# Side-chain preferences of a nanobody modelled against a Thermus response regulator

The starting design is a 113-residue nanobody that lies along a strand and a neighbouring helix of its target, a response regulator from Thermus.

Target sequence: MRWAWVVDDSPERYEVLGLFLQSRWGVEAVRFSPEVPEDFGEAWVVSLDYHLAGCTALEALKRLPPERLAGRLYVVHSTAGLEATLLEDWLRKQGLEVIRYPYTLIRMEVRPKRRLGRSGPVQPPG

Starting design: QVQLQESGGGLVQPGGSLRLSCAASGTESSGNTLGWYRQAPGKERELVASINENGFLMYAESVEGRFTISRDNVKNTLYLQMNSLKPEDTAMYYCRDLEFDSWGQGTQVTVSS

Co-folded model of the target and the binder:
């Protein structure tokens, strides 16, 4: 099974990010976490935000042994331009395959179409 | 509109298993992404797992390998098989239609020795 890993401390983004990775790279399942894990395991694609709850993705990745980073594609989905550039540049310096695809563009490509025509709000209890 | 009703919660010992069910009904109950969320006391509600109409899966790291989400499109029912339960899995579990942003009332899971 082709797995991807999404690292983002904004849980509302997980579905959109997962669907994007499925669409672009044919991943069949996604594991998600609010922090960089100790090991991405067999993840084929890793999608990263820069700012996380306790630290930056860059700080967390620097703590990992290089062999745990190798052998996969990295997507930098952060919308913060300078920070996304710093993360992207560092990943490239490690010899890793990386692309930059900000979440704002991802969201525009991955939107549920089936519910756009309904009127009135559908809200969960307060 | 979709209506969701959870069942299958209860009290279980650590290492035990439970199977949660969520019956989905309404005019647009099929073809949507469905998911399980949980909320422990004093914590925010978090996504546990989801499955879309094509079988695409999402799991929180904390439950992957122990929990299995599945759906029966004939019965319009979402399941969560929960194995190797731990005290930190104690929470109210909610079924959600992610496209309608519709929630069930929840079912309590308590893992305690």
């Amino acid at each position: 099974m082709r797995w991807a890993w999404v690292v983002d401390d904004s849980p509302e983004r997980y579905e959109v990010l997962g669907l994007f990775l499925q669409s672009r790279w044919g991943v069949e399942a996604v594991r998600f976490s609010p922090e960089v894990p100790e090991d991405f395991g067999e993840a084929w694609v890793v999608s990263l935000d820069y700012h996380l709850a306790g630290c930056t993705a860059l700080e967390a990745l620097k703590r990992l042994p290089p062999e745990r980073l190798a052998g996969r594609l990295y997507v930098v989905h952060s919308t913060a331009g300078l920070e996304a550039t710093l993360l992207e540049d560092w990943l490239r310096k490690q010899g890793l395959e990386v692309i930059r695809y900000p979440y704002t563009l991802i969201r525009m490509e991955v939107r549920p179409k089936r519910r756009l025509g309904r009127s009135g709000p559908v809200q969960p209890p307060g | 509109q979709v209506q969701l009703q959870e069942s299958g919660g209860g009290l279980v010992q650590p290492g035990g298993s439970l199977r949660l069910s969520c019956a989905a009904s309404g005019t647009e109950s099929s073809g949507n992404t469905l998911g399980w969320y949980r909320q422990a006391p004093g914590k925010e509600r978090e996504l546990v797992a989801s499955i879309n109409e094509n079988g695409f899966l999402m799991y929180a790291e904390s439950v992957e390998g122990r929990f299995t989400i599945s759906r029966d499109n004939v019965k319009n029912t979402l399941y969560l098989q929960m194995n190797s339960l731990k005290p930190e899995d104690t929470a109210m579990y909610y079924c959600r239609d992610l496209e309608f942003d519709s929630w069930g009332q929840g079912t309590q899971v308590t893992v305690s020795s």

Numbering is sequential along each chain and follows no antibody scheme. Binder L57, Y59 and E61 pair their backbone with target E28, V30 and F32, while binder F56 and M58 lie between that strand and the helix. Binder T33 and L98 meet target E15, and binder N32 and F100 reach target R115.

All structures and binding outcomes are computed, and none has experimental support. Each variant is made from, and compared with, the incumbent, the best design so far.

## 1. L57S

Our calculations indicate that L57S strongly disfavors complex formation. In CDR2, L57 forms backbone hydrogen bonds with target E28 and V30, but the serine variant has no reliable pose. Serine has the same backbone groups, so leucine may help indirectly, by supporting the strand's shape.

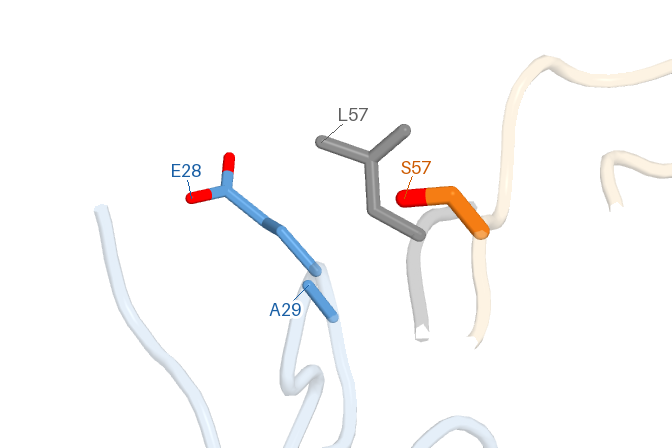
L57S beside target E28 and A29, with the old side chain gray, the new one orange and target residues blue. In every panel, a dashed line is a polar contact in that particular model; the discussion ignores those that don't recur across predictions.

## 2. L98F

Predicted affinity is essentially unaltered by L98F, and the incumbent stays. The CDR3 leucine rests against target E15, which phenylalanine only grazes. The larger side chain apparently finds no useful extra surface.

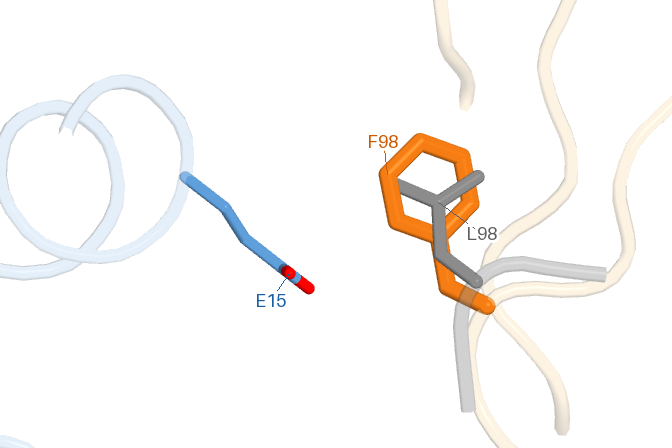
L98F near target E15, with the old binder laid onto the new pose.

## 3. D101S

The predicted effect of D101S on binding is a large reduction. D101, in CDR3, has only marginal contact with target Q123, yet the variant cannot be placed with confidence. So slight a contact does not explain the loss.

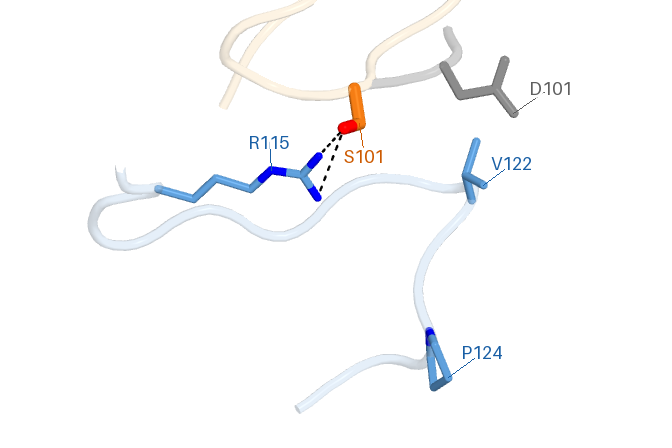
D101S with target R115, V122 and P124.

## 4. L57Y

L57Y is flagged for a large predicted affinity loss. The backbone pairing with target E28 and V30 gives way to an uncertain pose. A bulky aromatic fares as poorly as serine, so lost volume alone cannot account for this position's sensitivity.

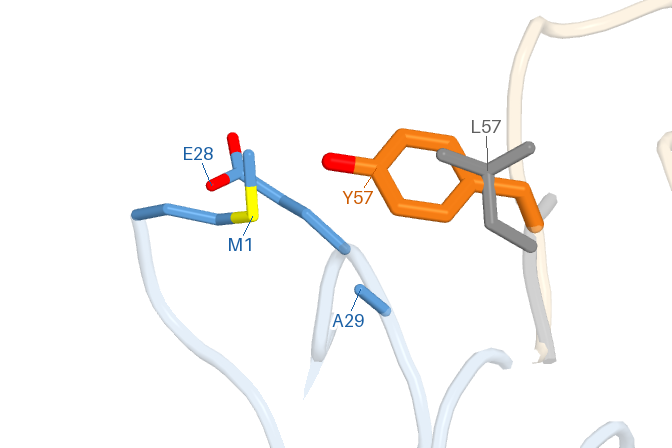
L57Y with target M1, E28 and A29.

## 5. M58I

Against the incumbent, M58I is expected to lose heavily on binding. The CDR2 methionine touches target Y14, E15 and G18 on the helix and V30 and F32 on the strand. Isoleucine yields no dependable pose, perhaps because its β-branched shape cannot follow the path of a flexible methionine.

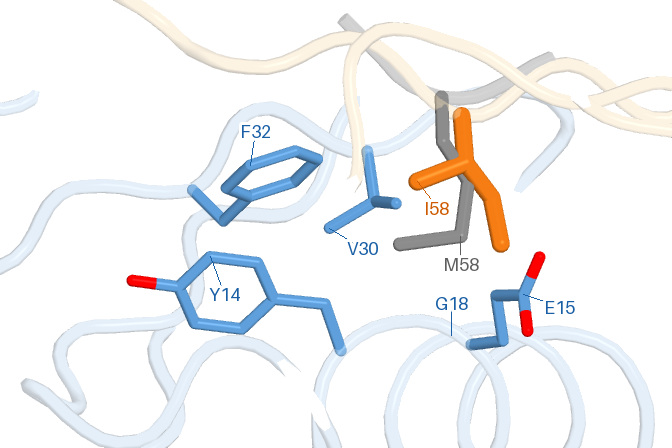
M58I among target Y14, E15, G18, V30 and F32.

## 6. F100Y

Our calculations indicate that F100Y is roughly neutral toward complex formation, and it is not kept. The CDR3 ring exchanges target R115 and R118 for L116, suggesting that one contact compensates for the others.

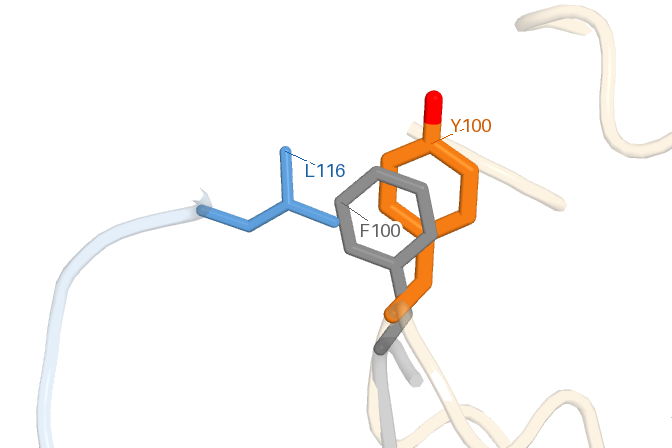
F100Y near target L116, with the old binder laid onto the new pose.

## 7. F56Q

Predicted affinity is severely compromised by F56Q. The CDR2 phenylalanine covers target G18, L19, Q22 and V27 through V30, whereas the glutamine variant has no credible placement. A polar amide probably suits this partly nonpolar patch poorly.

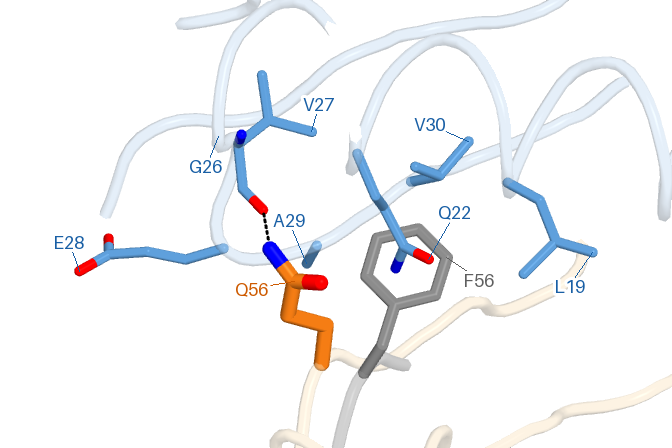
F56Q with target L19, Q22 and G26 through V30.

## 8. L57T

The computed effect of L57T on binding is a large reduction. The pairing with target E28 and V30 can no longer be modelled confidently, although threonine generally favors strands. All three replacements bear a hydroxyl, so leucine's shape or nonpolar character may matter.

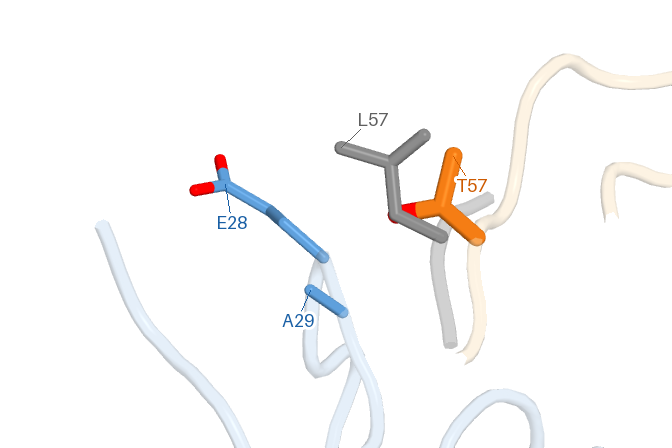
L57T beside target E28 and A29.

## 9. S30N

S30N is flagged for a large predicted affinity gain and becomes the incumbent. In CDR1, serine only brushes target R115, and asparagine has no persistent contact.

Elsewhere, binder L98 gains a backbone hydrogen bond to target R114, and binder E99 pairs backbones with target R115. Binder R96 nears the like-charged target R114, and binder M58, L98 and F100 lose packing against target G18, E15 and R118, respectively. The benefit seems indirect, perhaps arising from a repositioned CDR3.

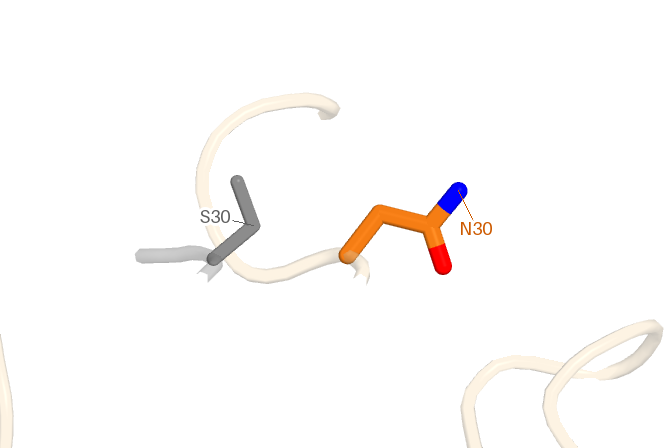
S30N, with no target residue close enough to draw.

## 10. T33L

Against the incumbent, T33L is expected to lose by a wide margin. By now this CDR1 threonine has no stable target contact, and leucine makes none either. The pose shifts, so that binder R96 gains a salt bridge with target E15 while binder E53 loses one with target K113. The extra bulk may disturb how the binder sits.

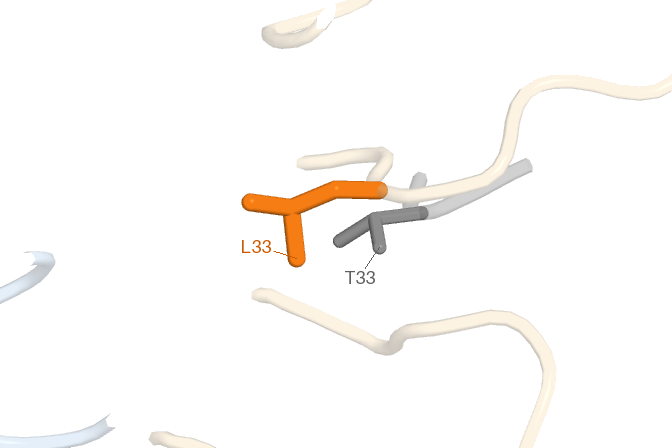
T33L, with no target residue within drawing range.

## 11. M58I

Our calculations indicate that M58I, now alongside N30, strongly disfavors complex formation. Methionine contacts target Y14, E15, V30 and F32, and isoleucine again leaves the pose unresolved. The repeat supports a need for methionine's reach or flexibility.

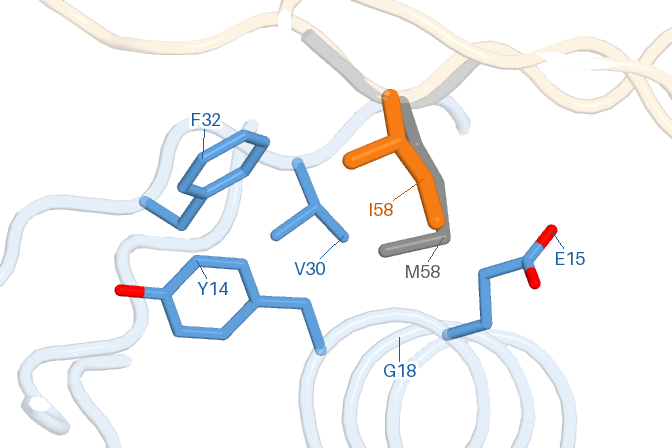
M58I with target Y14, E15, G18, V30 and F32.

## 12. F100Q

Modelled affinity is badly compromised by F100Q. Phenylalanine lies against target R115, while glutamine finds no lasting partner, and the CDR3 backbone bonds to target R114 and R115 disappear. Given the earlier tolerance of tyrosine, an aromatic ring may help hold this loop in place.

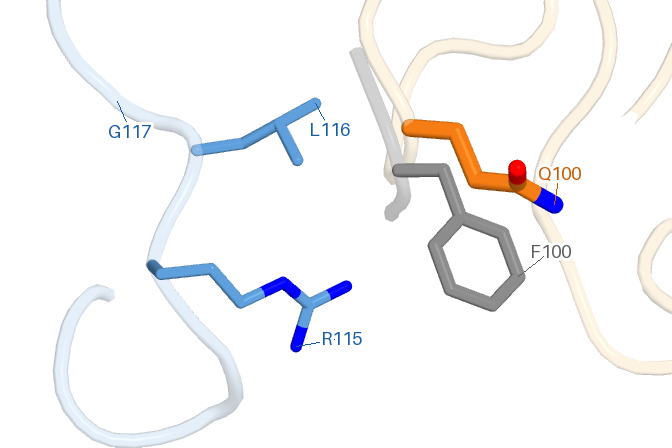
F100Q with target R115, L116 and G117.

## 13. L98W

The predicted effect of L98W on binding is an improvement, and the edit is carried forward. Leucine offers a backbone bond to target R114, whereas tryptophan packs against target E15, L19 and V110 through P112. Binder G31 and Y37 also gain hydrogen bonds to target K113 and E15, respectively, although binder L57 and M58 lose some packing. The broad indole appears to bridge helix and loop. Phenylalanine makes no such bridge, but its test precedes S30N.

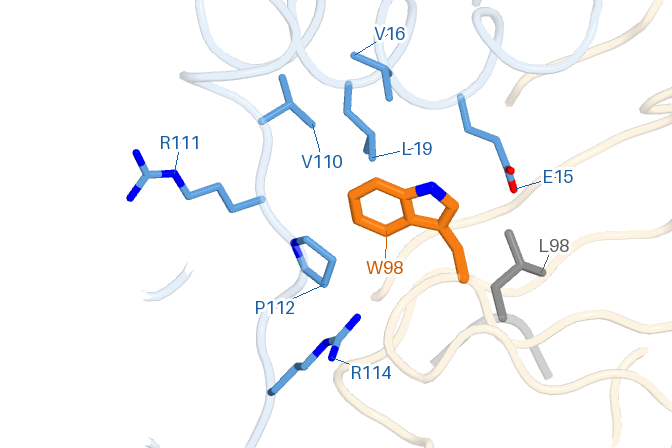
L98W with target E15, V16, L19, V110 through P112 and R114.

## 14. E99T

E99T is flagged for a predicted affinity loss. The CDR3 glutamate contacts target P112 and K113 and hydrogen-bonds to the latter's backbone. Threonine keeps only the K113 packing, probably being too short for the bond, and binder W98 loses contact with target R111.

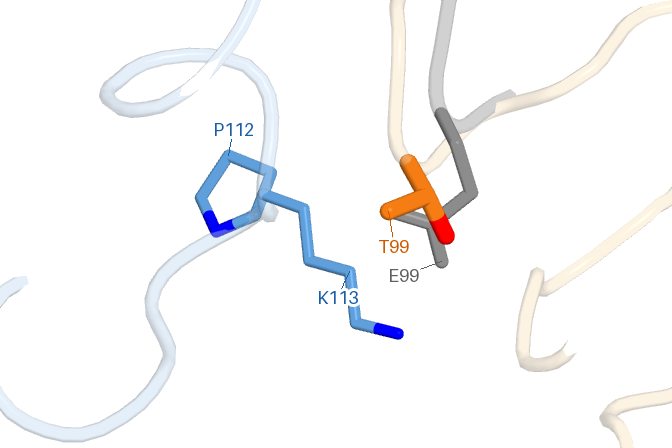
E99T beside target P112 and K113.

## 15. F56L

Against the incumbent, F56L is predicted to win on binding, and it is retained. Leucine preserves the ring's contacts except target V30. Binder N52 now touches target L19 and hydrogen-bonds to Q22, while binder M58 regains target Y14. A smaller hydrophobe may let its neighbours settle closer.

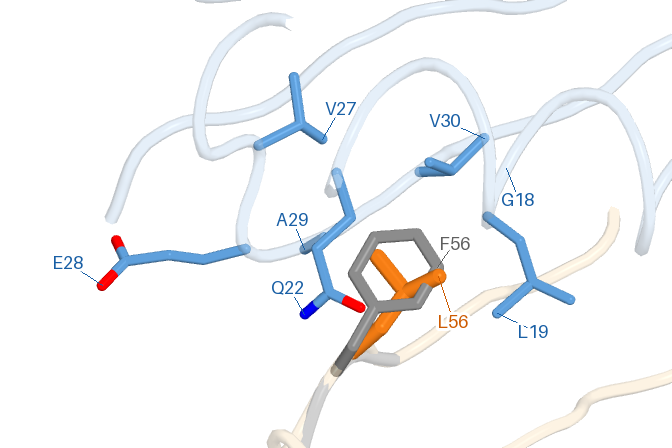
F56L among target G18, L19, Q22 and V27 through V30.

## 16. L56V

Our calculations indicate that L56V strongly disfavors complex formation. Valine keeps target Q22, E28 and A29 but loses G18, L19 and V27, and binder L57 loses its backbone bond to target E28. Valine appears too short to fill the site.

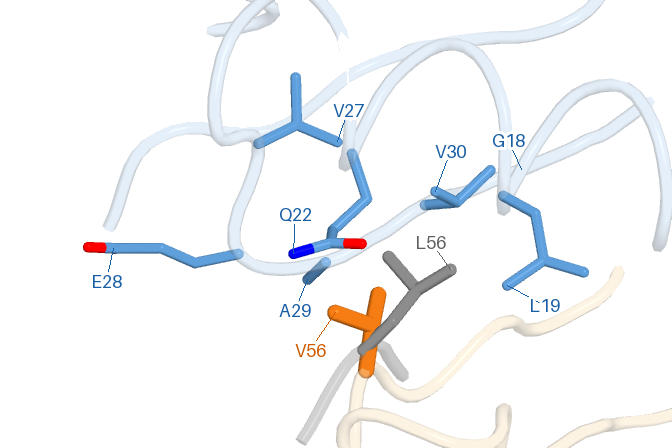
L56V among target G18, L19, Q22 and V27 through V30.

## 17. N54S

Predicted affinity is about unchanged by N54S, which is not adopted. Both residues merely skim target Q22, consistent with a peripheral CDR2 position. Binder S50 gains a hydrogen bond to target E15, while binder E99 loses contact with target P112.

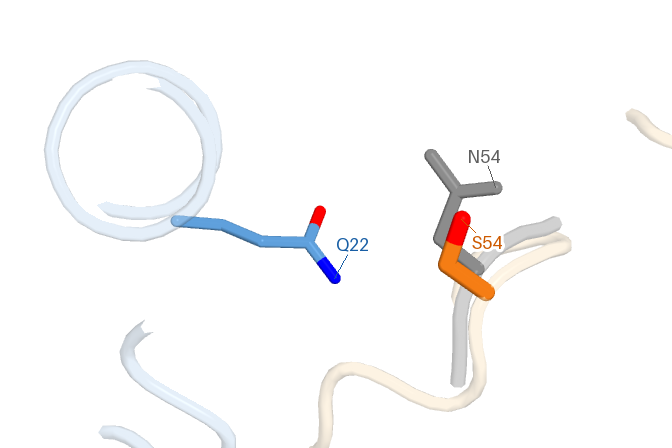
N54S near target Q22.

## 18. L56Y

The modelled effect of L56Y on binding is a large reduction. Tyrosine gives up target G18, L19 and A29, lying instead against Q22 and G26 through E28. Since phenylalanine can occupy the site, the likely difficulty is accommodating the added hydroxyl.

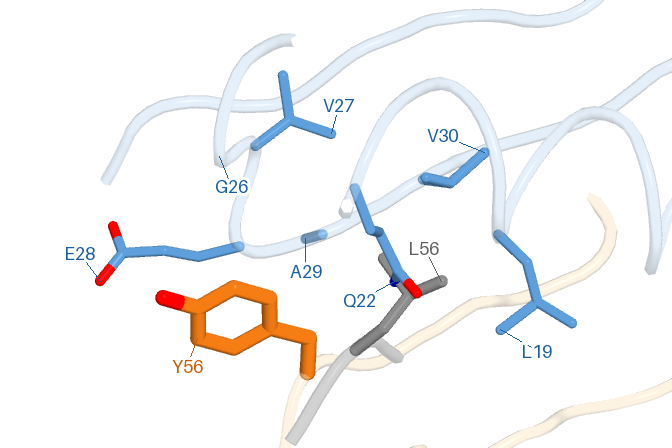
L56Y with target L19, Q22 and G26 through V30.

## 19. R96E

R96E is flagged for a predicted affinity loss. This CDR3 charge reversal replaces a salt bridge to target E15 with one to target R114. The pose shifts and, despite new contacts for binder L57 and Y59, binder L47 loses target Y14 and binder N52 and L56 lose target L19. The new pairing may draw the binder away from that helix.

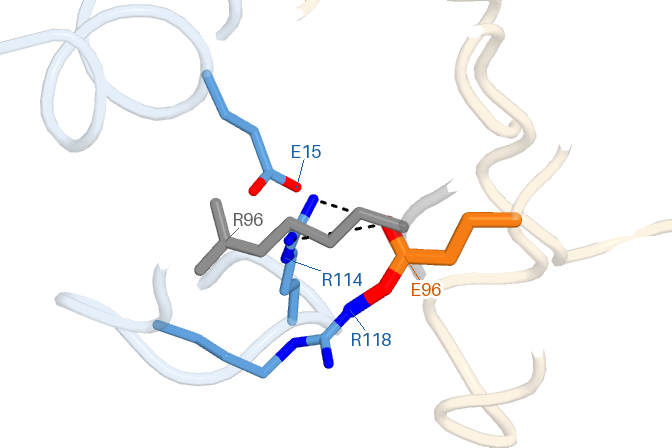
R96E with target E15, R114 and R118.

## What the target asks of a binder

The best design overall is S30N/F56L/L98W, with a confidently modelled interface and far better predicted binding than the start.

Final design: QVQLQESGGGLVQPGGSLRLSCAASGTESNGNTLGWYRQAPGKERELVASINENGLLMYAESVEGRFTISRDNVKNTLYLQMNSLKPEDTAMYYCRDWEFDSWGQGTQVTVSS

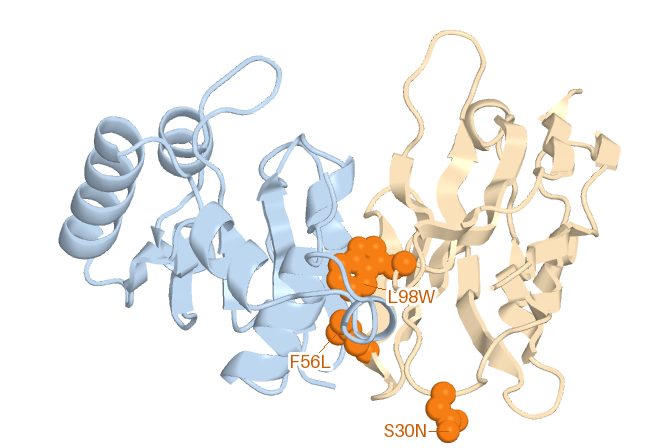
The final complex, with the target pale blue, the binder pale orange and the S30N/F56L/L98W side chains as orange spheres.

The predictions favor backbone pairing of binder L57, Y59 and E61 with target E28, V30 and F32, supported by closely fitted nonpolar side chains. Binder position 56 does best with leucine, accepts phenylalanine, and fares badly with valine, glutamine or tyrosine. Position 57 favors leucine over the hydroxyl-bearing alternatives tried, and position 58 favors methionine over isoleucine.

In CDR3, the predictions favor a positive charge at 96 facing target E15, tryptophan at 98 spanning helix and loop, glutamate at 99 reaching the backbone of target K113, and an aromatic ring at 100. In CDR1 they favor N30, which in the final model makes a backbone hydrogen bond to target R114. Sparse contact is a poor guide to which binder positions can change freely: N54S is tolerated, but T33L and D101S carry large predicted penalties and are best avoided.